# A nanobody against a bacterial DUF4258 protein

A glutamate projects from a helix in the middle of this binding site, an acidic side chain surrounded by proline, valine and isoleucine. It belongs to the target, a bacterial DUF4258 domain-containing protein. Every structure and binding outcome here was computed, with none measured experimentally.

Target sequence: MEGTKYFRDMLEERGINPSWVERAITTPEKVEDHDDGTRHFLRRIEEHENRWLRVVVNMRSQPNKAVTAFFDRRMRDKK

Starting nanobody: EVQLVESGGGLVQAGGSLRLSCVASGIITDNNPLAWYRQPPGNERDWVATIYLSIEIYADSVKGRFTVSRDNAKNTLYLQMNSLEPEDTATYYCWDRTRNIWGQGTLVTVSS

A model of the two together, with the target as the first chain:
Amino acid sequence: MEGTKYFRDMLEERGINPSWVERAITTPEKVEDHDDGTRHFLRRIEEHENRWLRVVVNMRSQPNKAVTAFFDRRMRDKK
Amino acid sequence: EVQLVESGGGLVQAGGSLRLSCVASGIITDNNPLAWYRQPPGNERDWVATIYLSIEIYADSVKGRFTVSRDNAKNTLYLQMNSLEPEDTATYYCWDRTRNIWGQGTLVTVSS
Repeated sequence: MEGTKYFRDMLEERGINPSWVERAITTPEKVEDHDDGTRHFLRRIEEHENRWLRVVVNMRSQPNKAVTAFFDRRMRDKK
Repeated sequence: EVQLVESGGGLVQAGGSLRLSCVASGIITDNNPLAWYRQPPGNERDWVATIYLSIEIYADSVKGRFTVSRDNAKNTLYLQMNSLEPEDTATYYCWDRTRNIWGQGTLVTVSS
């Protein structure tokens, strides 16, 4: 689980609650498969002004690794 | 119907370690989000850790001290708990989010 410490440190640095990441990957509102072999899990976070959280996972690696997470300002916050 | 059975709880002194196991009676895969929750005495059930796809996510209260893992060949979810504190005293439950099933829990008591 070598990448797990790096990812956790990134969440802390960015002020992203781990429970938000857990919610996004287990209960996403949108899922995107990208040509670079990543899967993006997107979910609005009610506690954070309904902003869109994007969690990026490398689906080609064994084991799969979370790459990054951030609030994506390019997403609309309206339904 | 799949059942989850936790084990490994007990009494431990502060600073000690325990390893919890949760054995599923059916097949689990990386696509099954599996979680540990805990319920301290007289309190609500709190999220502890989740493993999904090989991603481990921890509540802030346990990061750096607890490690979640799974062995799909044994249909088993683990929680390694190190540097235990009295605040970790709780009944620990495993949860299979896909099937929405819970184990019956295993009690962990951390004495000072």

Numbering runs sequentially along each chain, without an antibody numbering scheme. The target's glutamate, Glu22, shared a helical stretch with Pro18, Ser19, Val21, Ile25 and Thr26. Nearby lay strand residues Phe41, Val57 and Ala66, and loop residues Pro63 and Asn64.

The binder approached mainly through its second binding loop, CDR2, which included positions 50 to 58. Its Pro33 in CDR1, Arg97 in CDR3 and framework residues Trp47 and Asp60 also made contact. Each trial applied swaps to the best design so far, called the reference.

## Trial 1: p.Thr50Ser + p.Tyr58Arg

The variant ranked worse and had no reliable pose. Binder Thr50 had hydrogen-bonded to and packed against target Glu22, while binder Tyr58 only grazed target Pro18. Serine keeps the hydroxyl but loses a methyl group, and arginine brings positive charge near target Arg8. Either could have hurt.

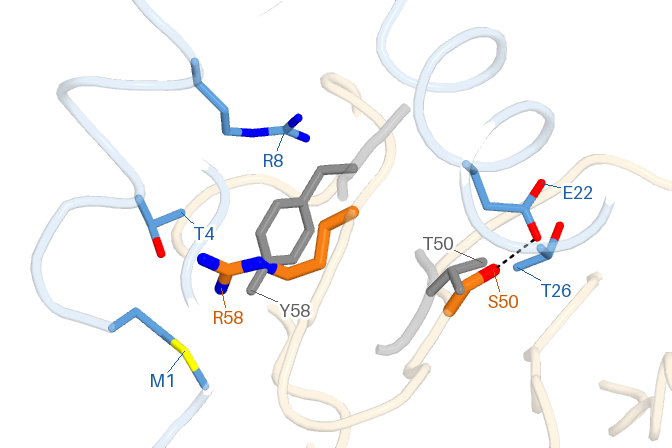
Swaps p.Thr50Ser + p.Tyr58Arg near target Arg8, Glu22 and Thr26, with old side chains gray, new ones orange and target residues blue. Each close-up shows one of several predicted models, with close polar atoms joined by dashes; the text counts only contacts that most of the models share.

## Trial 2: p.Tyr52Trp + p.Ile55Leu

The predicted effect was strongly negative. Binder Tyr52 had rested on target Ile25 and Thr26, and binder Ile55 on target Ile25, Val57 and Ala66. Both replacements suit a hydrophobic surface chemically, so the lack of a dependable pose may reflect a poor fit of shape.

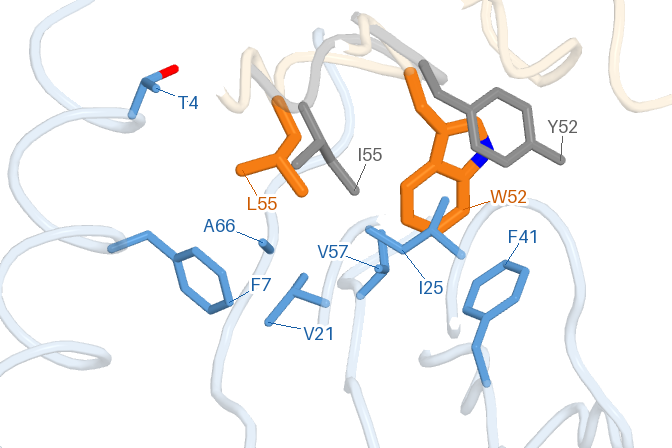
Swaps p.Tyr52Trp + p.Ile55Leu beside target Ile25, Val57 and Ala66.

## Trial 3: p.Leu53Phe + p.Tyr58Ala

This pair ranked worse, and its placement was uncertain. Binder Leu53 had only brushed target Phe41 and Asn64, as binder Tyr58 had brushed target Pro18. One side chain grew and the other shrank, but such faint contacts did not explain the decline.

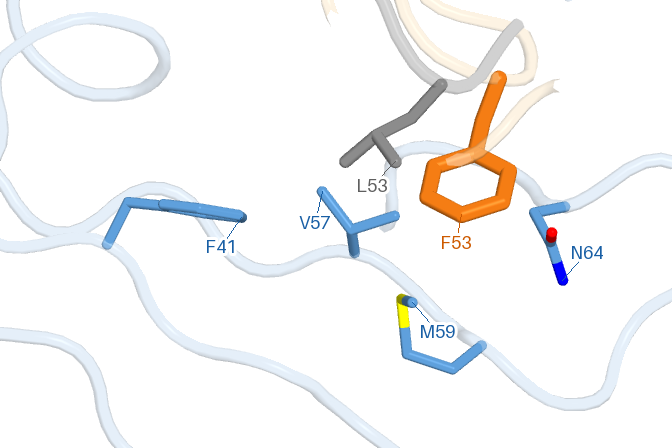
Swap p.Leu53Phe near target Phe41, Met59 and Asn64.

## Trial 4: p.Tyr52Arg + p.Arg97Asn

The ranking fell steeply, with no trustworthy pose. Binder Arg97 had lain against target Thr26 and hydrogen-bonded to Thr27, a reach that asparagine may lack. The other swap replaced the binder's ring over target Ile25 with a flexible, charged chain.

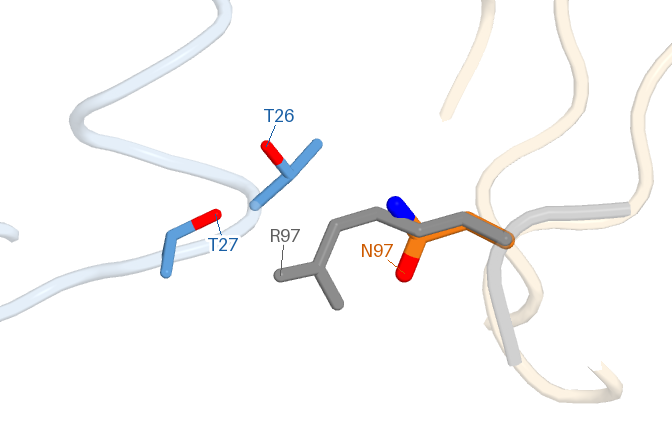
Swap p.Arg97Asn near target Thr26 and Thr27, with the variant laid onto the earlier pose.

## Trial 5: p.Ile57Leu + p.Tyr58Phe

The predicted effect was positive, and this variant became the reference. Binder Ile57 had touched target Pro18, Val21, Glu22 and Ile25, whereas leucine kept only Val21 and Glu22. Binder Phe58 now packed against target Arg8, and binder Asp60 left target Pro18.

A ring can lie favorably along an arginine side chain, which may have helped. The swaps came together, however, so neither could take the credit alone.

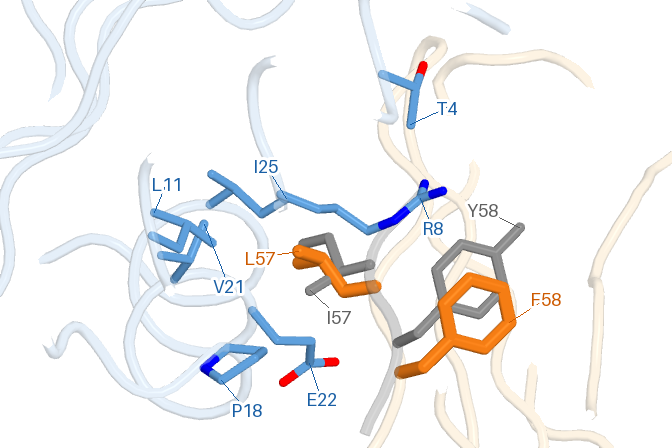
Swaps p.Ile57Leu + p.Tyr58Phe among target Arg8, Pro18, Val21 and Glu22.

## Trial 6: p.Pro33Asn

This single swap ranked far worse. Binder Pro33 had sat against target Thr26, and with asparagine the complex could not be modelled reliably. Proline offers a compact nonpolar surface and restrains the backbone, so the swap may have cost both packing and the shape of CDR1.

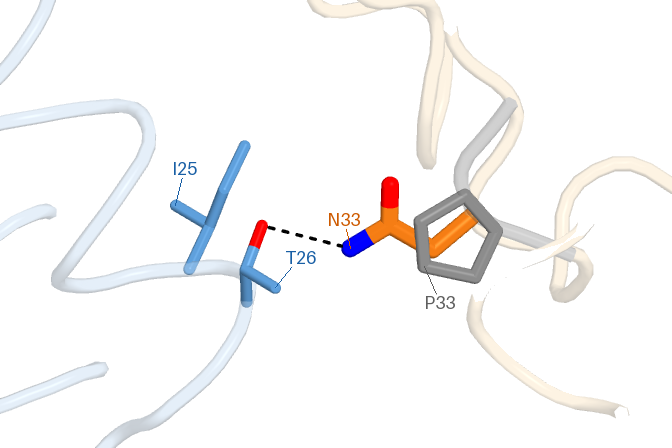
Swap p.Pro33Asn beside target Ile25 and Thr26.

## Trial 7: p.Leu53Tyr + p.Leu57Tyr

A large negative effect was predicted. In the reference, binder Leu53 touched target Met59, and binder Leu57 lay on target Val21 and Glu22. Tyrosine is longer and stiffer than leucine, so crowding at either position could explain why no convincing pose emerged.

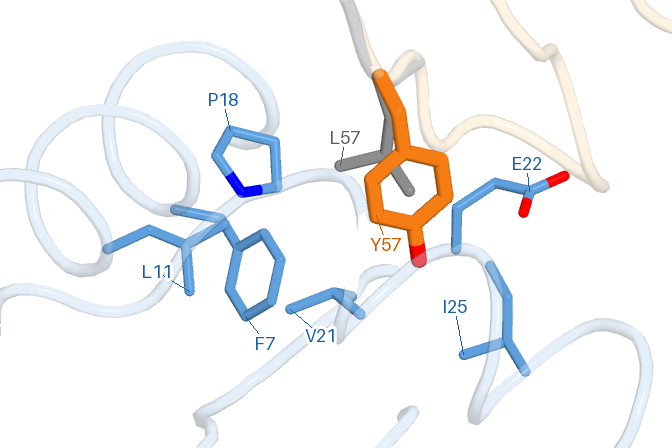
Swap p.Leu57Tyr near target Val21, Glu22 and Ile25, with the variant laid onto the earlier pose.

## Trial 8: p.Tyr52Arg + p.Leu57Trp

The variant ranked far below the reference and lacked a credible pose. Binder Tyr52 had covered target Ile25, a poor partner for a charged group. Tryptophan at binder position 57 also needed much more room than leucine had occupied against target Val21 and Glu22.

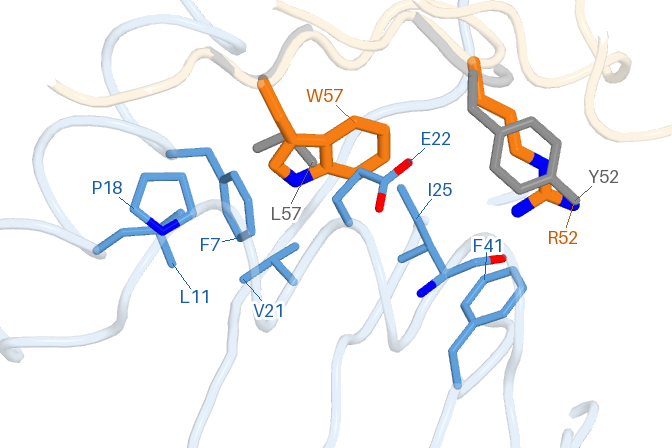
Swaps p.Tyr52Arg + p.Leu57Trp near target Val21, Glu22 and Ile25, with the variant laid onto the earlier pose.

## Trial 9: p.Pro33Thr + p.Leu57Arg

The predicted effect was sharply negative, leaving the pose unresolved. Arginine might in principle pair with target Glu22, but it replaced a binder leucine that also covered nonpolar target Val21. Losing the binder's proline against target Thr26 could have been enough by itself, as in trial 6.

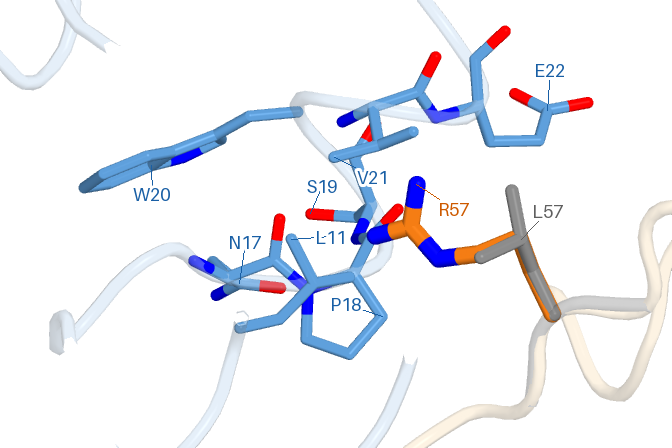
Swap p.Leu57Arg near target Pro18, Val21 and Glu22, with the variant laid onto the earlier pose.

## Trial 10: p.Thr50Ala + p.Ser54Gly

These swaps ranked worse. Binder Ala50 still touched target Glu22 but could not supply threonine's hydrogen bond. Binder Ser54 had packed on target Pro63 and hydrogen-bonded to Thr4 and the Asn64 backbone; glycine only skimmed Pro63 and Asn64.

Binder Glu56 gained a backbone hydrogen bond to target Arg8, which apparently did not make up for the loss of two hydroxyl groups.

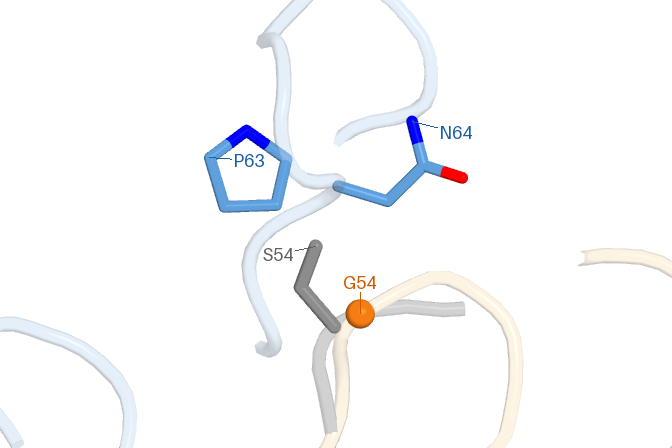
Swap p.Ser54Gly beside target Pro63 and Asn64.

## Trial 11: p.Thr50Asp + p.Leu57Thr

The result was a much worse ranking and no dependable pose. Aspartate put a negative charge where binder Thr50 had hydrogen-bonded to the likewise negative target Glu22, making repulsion plausible. Threonine at binder position 57 also offered less hydrophobic surface to target Val21.

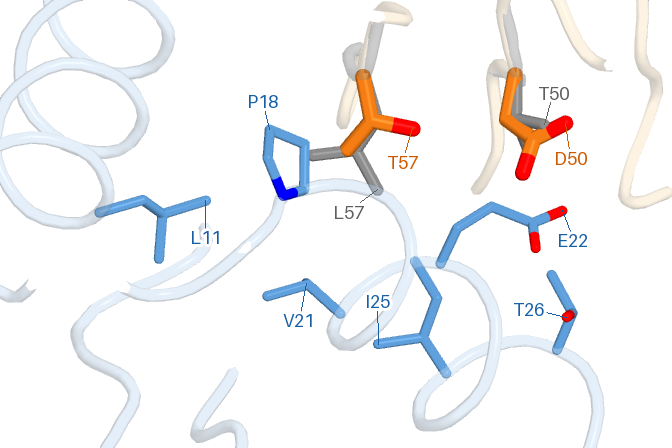
Swaps p.Thr50Asp + p.Leu57Thr near target Val21 and Glu22, with the variant laid onto the earlier pose.

## Trial 12: p.Ser54Asn + p.Phe58Tyr

The predicted effect was neutral, and the reference stayed. Binder Asn54 kept the contact with target Pro63 but lost serine's hydrogen bonds, while binder Tyr58 packed on target Arg8 as phenylalanine had. Binder Ile55 lost contact with target Ile25. Unless the swaps offset each other, the hydrogen bonds at position 54 mattered little.

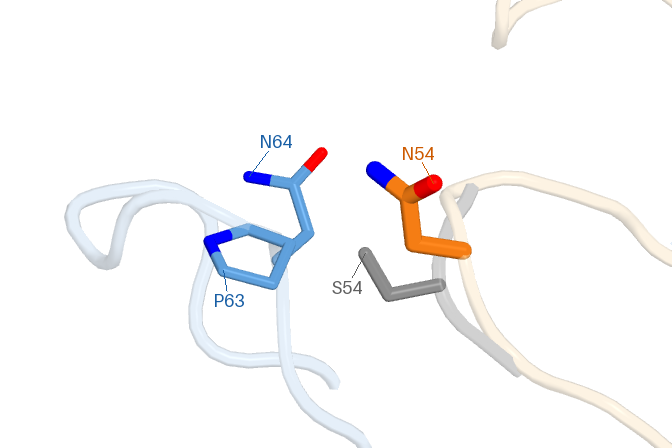
Swap p.Ser54Asn beside target Pro63 and Asn64.

## Trial 13: p.Thr50Lys + p.Arg97Gln

This combination ranked far worse, with no reliable placement. In the reference, binder Arg97 formed a salt bridge with target Glu22, hydrogen-bonded to Thr26 and touched Thr27. Neutral glutamine could not keep that bridge. Lysine offered a replacement charge, but was perhaps too long for binder Thr50's place against target Glu22.

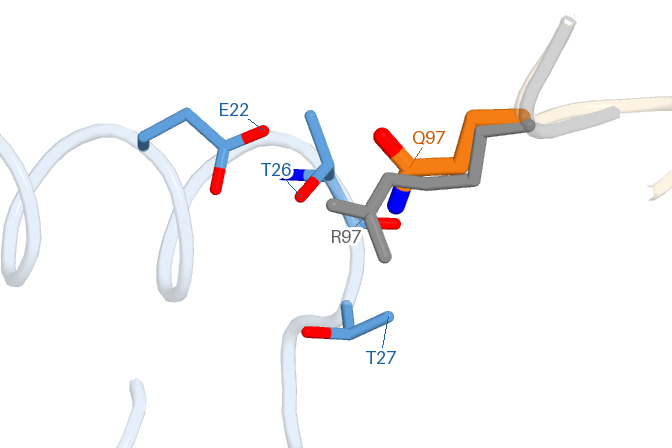
Swap p.Arg97Gln near target Glu22, Thr26 and Thr27, with the variant laid onto the earlier pose.

## Trial 14: p.Phe58Asp

The swap ranked better and was carried into a new reference. Binder Phe58 had packed on target Arg8, whereas aspartate made only glancing contact with Arg8 and Pro18. Packing therefore did not explain the gain. Attraction between opposite charges, which acts beyond touching distance, was a reasonable inference.

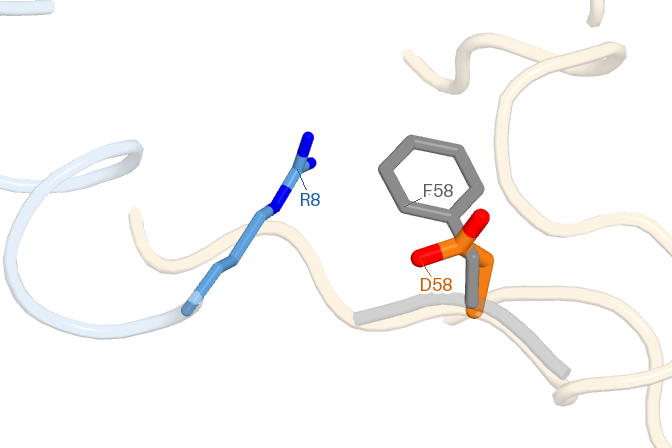
Swap p.Phe58Asp near target Arg8.

## Trial 15: p.Leu53Ile + p.Ser54Gly

A positive effect was predicted, and both swaps entered the reference. Binder Leu53 had touched target Phe41, Met59 and Asn64; isoleucine kept Phe41 and formed a backbone hydrogen bond to Asn64. Binder Gly54 merely grazed target Pro63, where serine had packed.

Binder Ile55 gained target Asn64 and Lys65, and binder Leu57 gained target Ile25, although binder Arg97 lost its salt bridge to target Glu22. Glycine's flexibility may have let CDR2 settle closer. Its presence here also pointed to p.Thr50Ala as the likelier liability in trial 10, though the backgrounds differed.

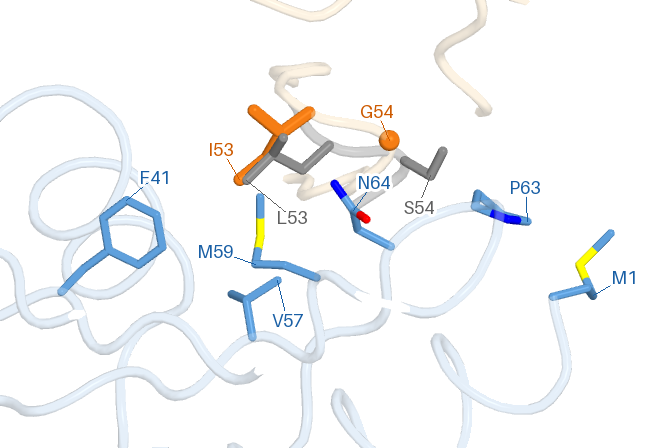
Swaps p.Leu53Ile + p.Ser54Gly among target Phe41, Met59, Pro63 and Asn64.

## Trial 16: p.Pro33Leu + p.Ile55Tyr

The pair ranked much worse and gave no credible pose. Binder Ile55 had nestled among target Ile25, Val57, Asn64, Lys65 and Ala66, a space that may be too tight for tyrosine. The binder also lost its proline against target Thr26, so the causes could not be separated.

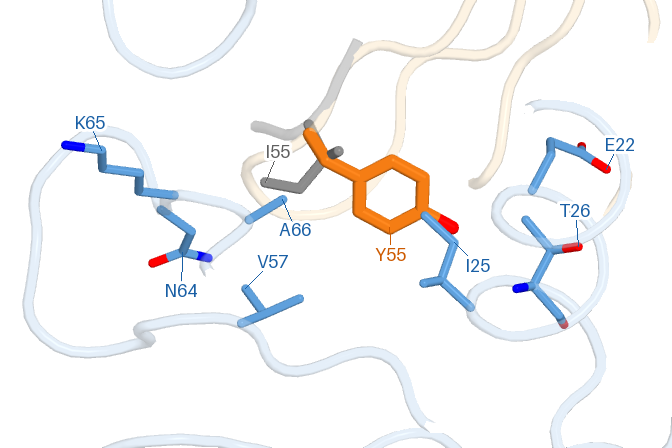
Swap p.Ile55Tyr among target Ile25, Val57 and Ala66, with the variant laid onto the earlier pose.

## Trial 17: p.Gly54Val

On its own, this swap had a strongly negative predicted effect, and the pose became uncertain. Binder Gly54 had made only light contact with target Pro63 and Asn64. Serine and asparagine had been tolerated earlier, so size alone seemed an unlikely cause. Valine branches next to the backbone and may have resisted the turn that the loop needed.

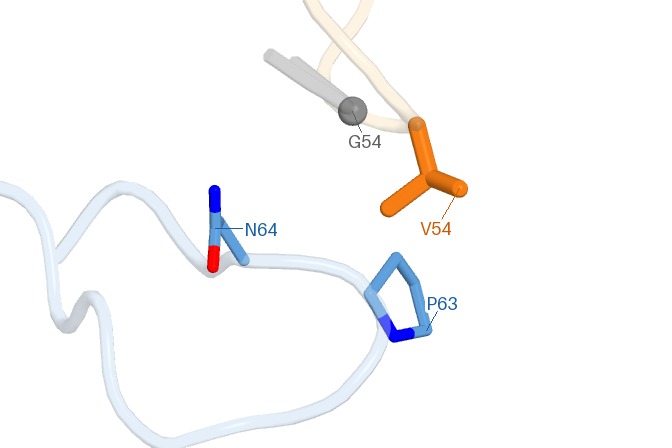
Swap p.Gly54Val beside target Pro63 and Asn64, with the variant laid onto the earlier pose.

## Trial 18: p.Thr50Arg + p.Ile55Val

The ranking dropped a long way, with no convincing pose. Arginine complements target Glu22 in charge but may not fit where binder Thr50 made its short hydrogen bond. Valine at binder position 55 removed a carbon from the side chain lying among target Ile25, Val57 and Ala66, possibly leaving a gap.

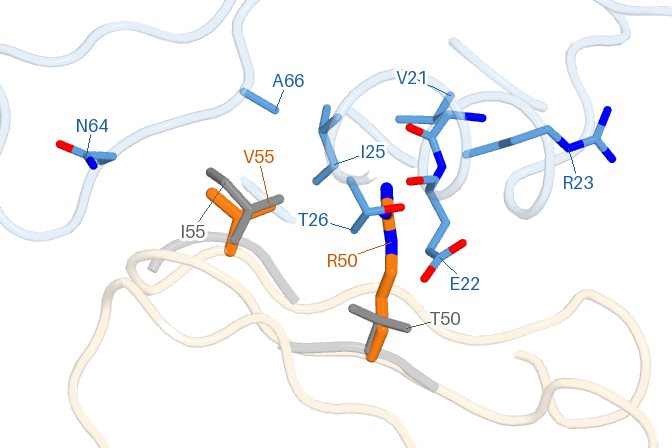
Swaps p.Thr50Arg + p.Ile55Val near target Glu22, Ile25 and Ala66, with the variant laid onto the earlier pose.

## Trial 19: p.Pro33Leu + p.Leu57Phe

This variant ranked far worse, and its pose shifted. Binder Leu33 still touched target Thr26. Binder Phe57 kept leucine's contacts with target Glu22 and Ile25 but traded Val21 for Met1 and Thr26.

Binder Arg97 gained a hydrogen bond to the target's Thr26 backbone, while binder Trp47 lost target Pro18, Ser19 and Glu22. One or both larger side chains may have levered the framework off the helix.

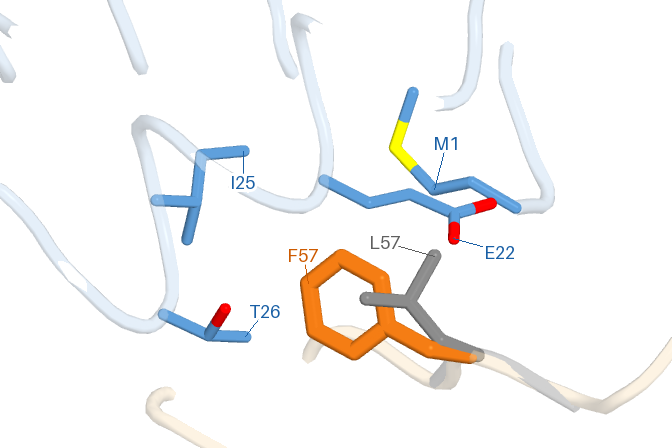
Swap p.Leu57Phe near target Met1, Glu22, Ile25 and Thr26, with the old binder laid onto the new pose.

## The final design

The best design came from trial 15 and carried p.Leu53Ile + p.Ser54Gly + p.Ile57Leu + p.Tyr58Asp. It ranked far better than the start, with a moderately confident predicted interface.

Final nanobody: EVQLVESGGGLVQAGGSLRLSCVASGIITDNNPLAWYRQPPGNERDWVATIYIGIELDADSVKGRFTVSRDNAKNTLYLQMNSLEPEDTATYYCWDRTRNIWGQGTLVTVSS

In the final model, binder Asp58 formed a salt bridge with target Arg8, consistent with the attraction inferred earlier. The binder's framework Lys63 also packed on target Arg8 and paired with Glu12.

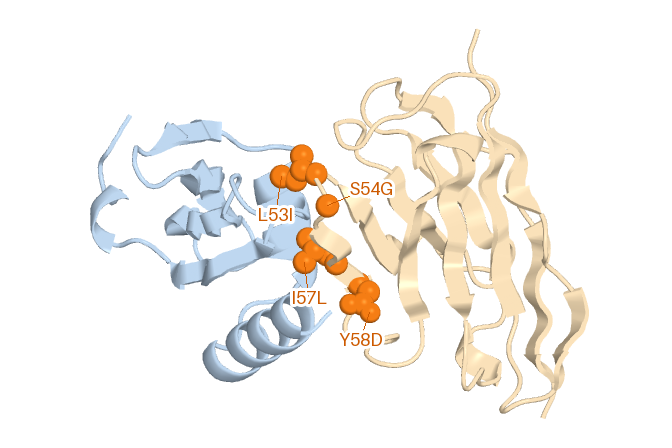
The final complex, with the target pale blue, the binder pale orange and side chains that differ from the start as orange spheres.

## What this target wants from a binder

The predictions favor closely fitted aliphatic side chains in CDR2: Ile53 against target Phe41, Ile55 among target Ile25, Val57 and Ala66, and Leu57 over target Val21, Glu22 and Ile25. For target Glu22 they favor a small hydrogen-bond donor, binder Thr50, and for target Arg8 an acid, binder Asp58.

Around that core, the models favor keeping binder Pro33, Tyr52 and Arg97 against target Thr26, and the untested Trp47 against the same helix. Binder position 54 appears to suit glycine or a small polar residue.

The clearest things to avoid are asparagine in place of binder Pro33 and valine at position 54, each strongly unfavorable in prediction when tried alone. Aromatic rings at binder positions 53, 55 or 57 and charges at 50 or 52 also appeared only in variants that ranked worse, although always alongside another swap.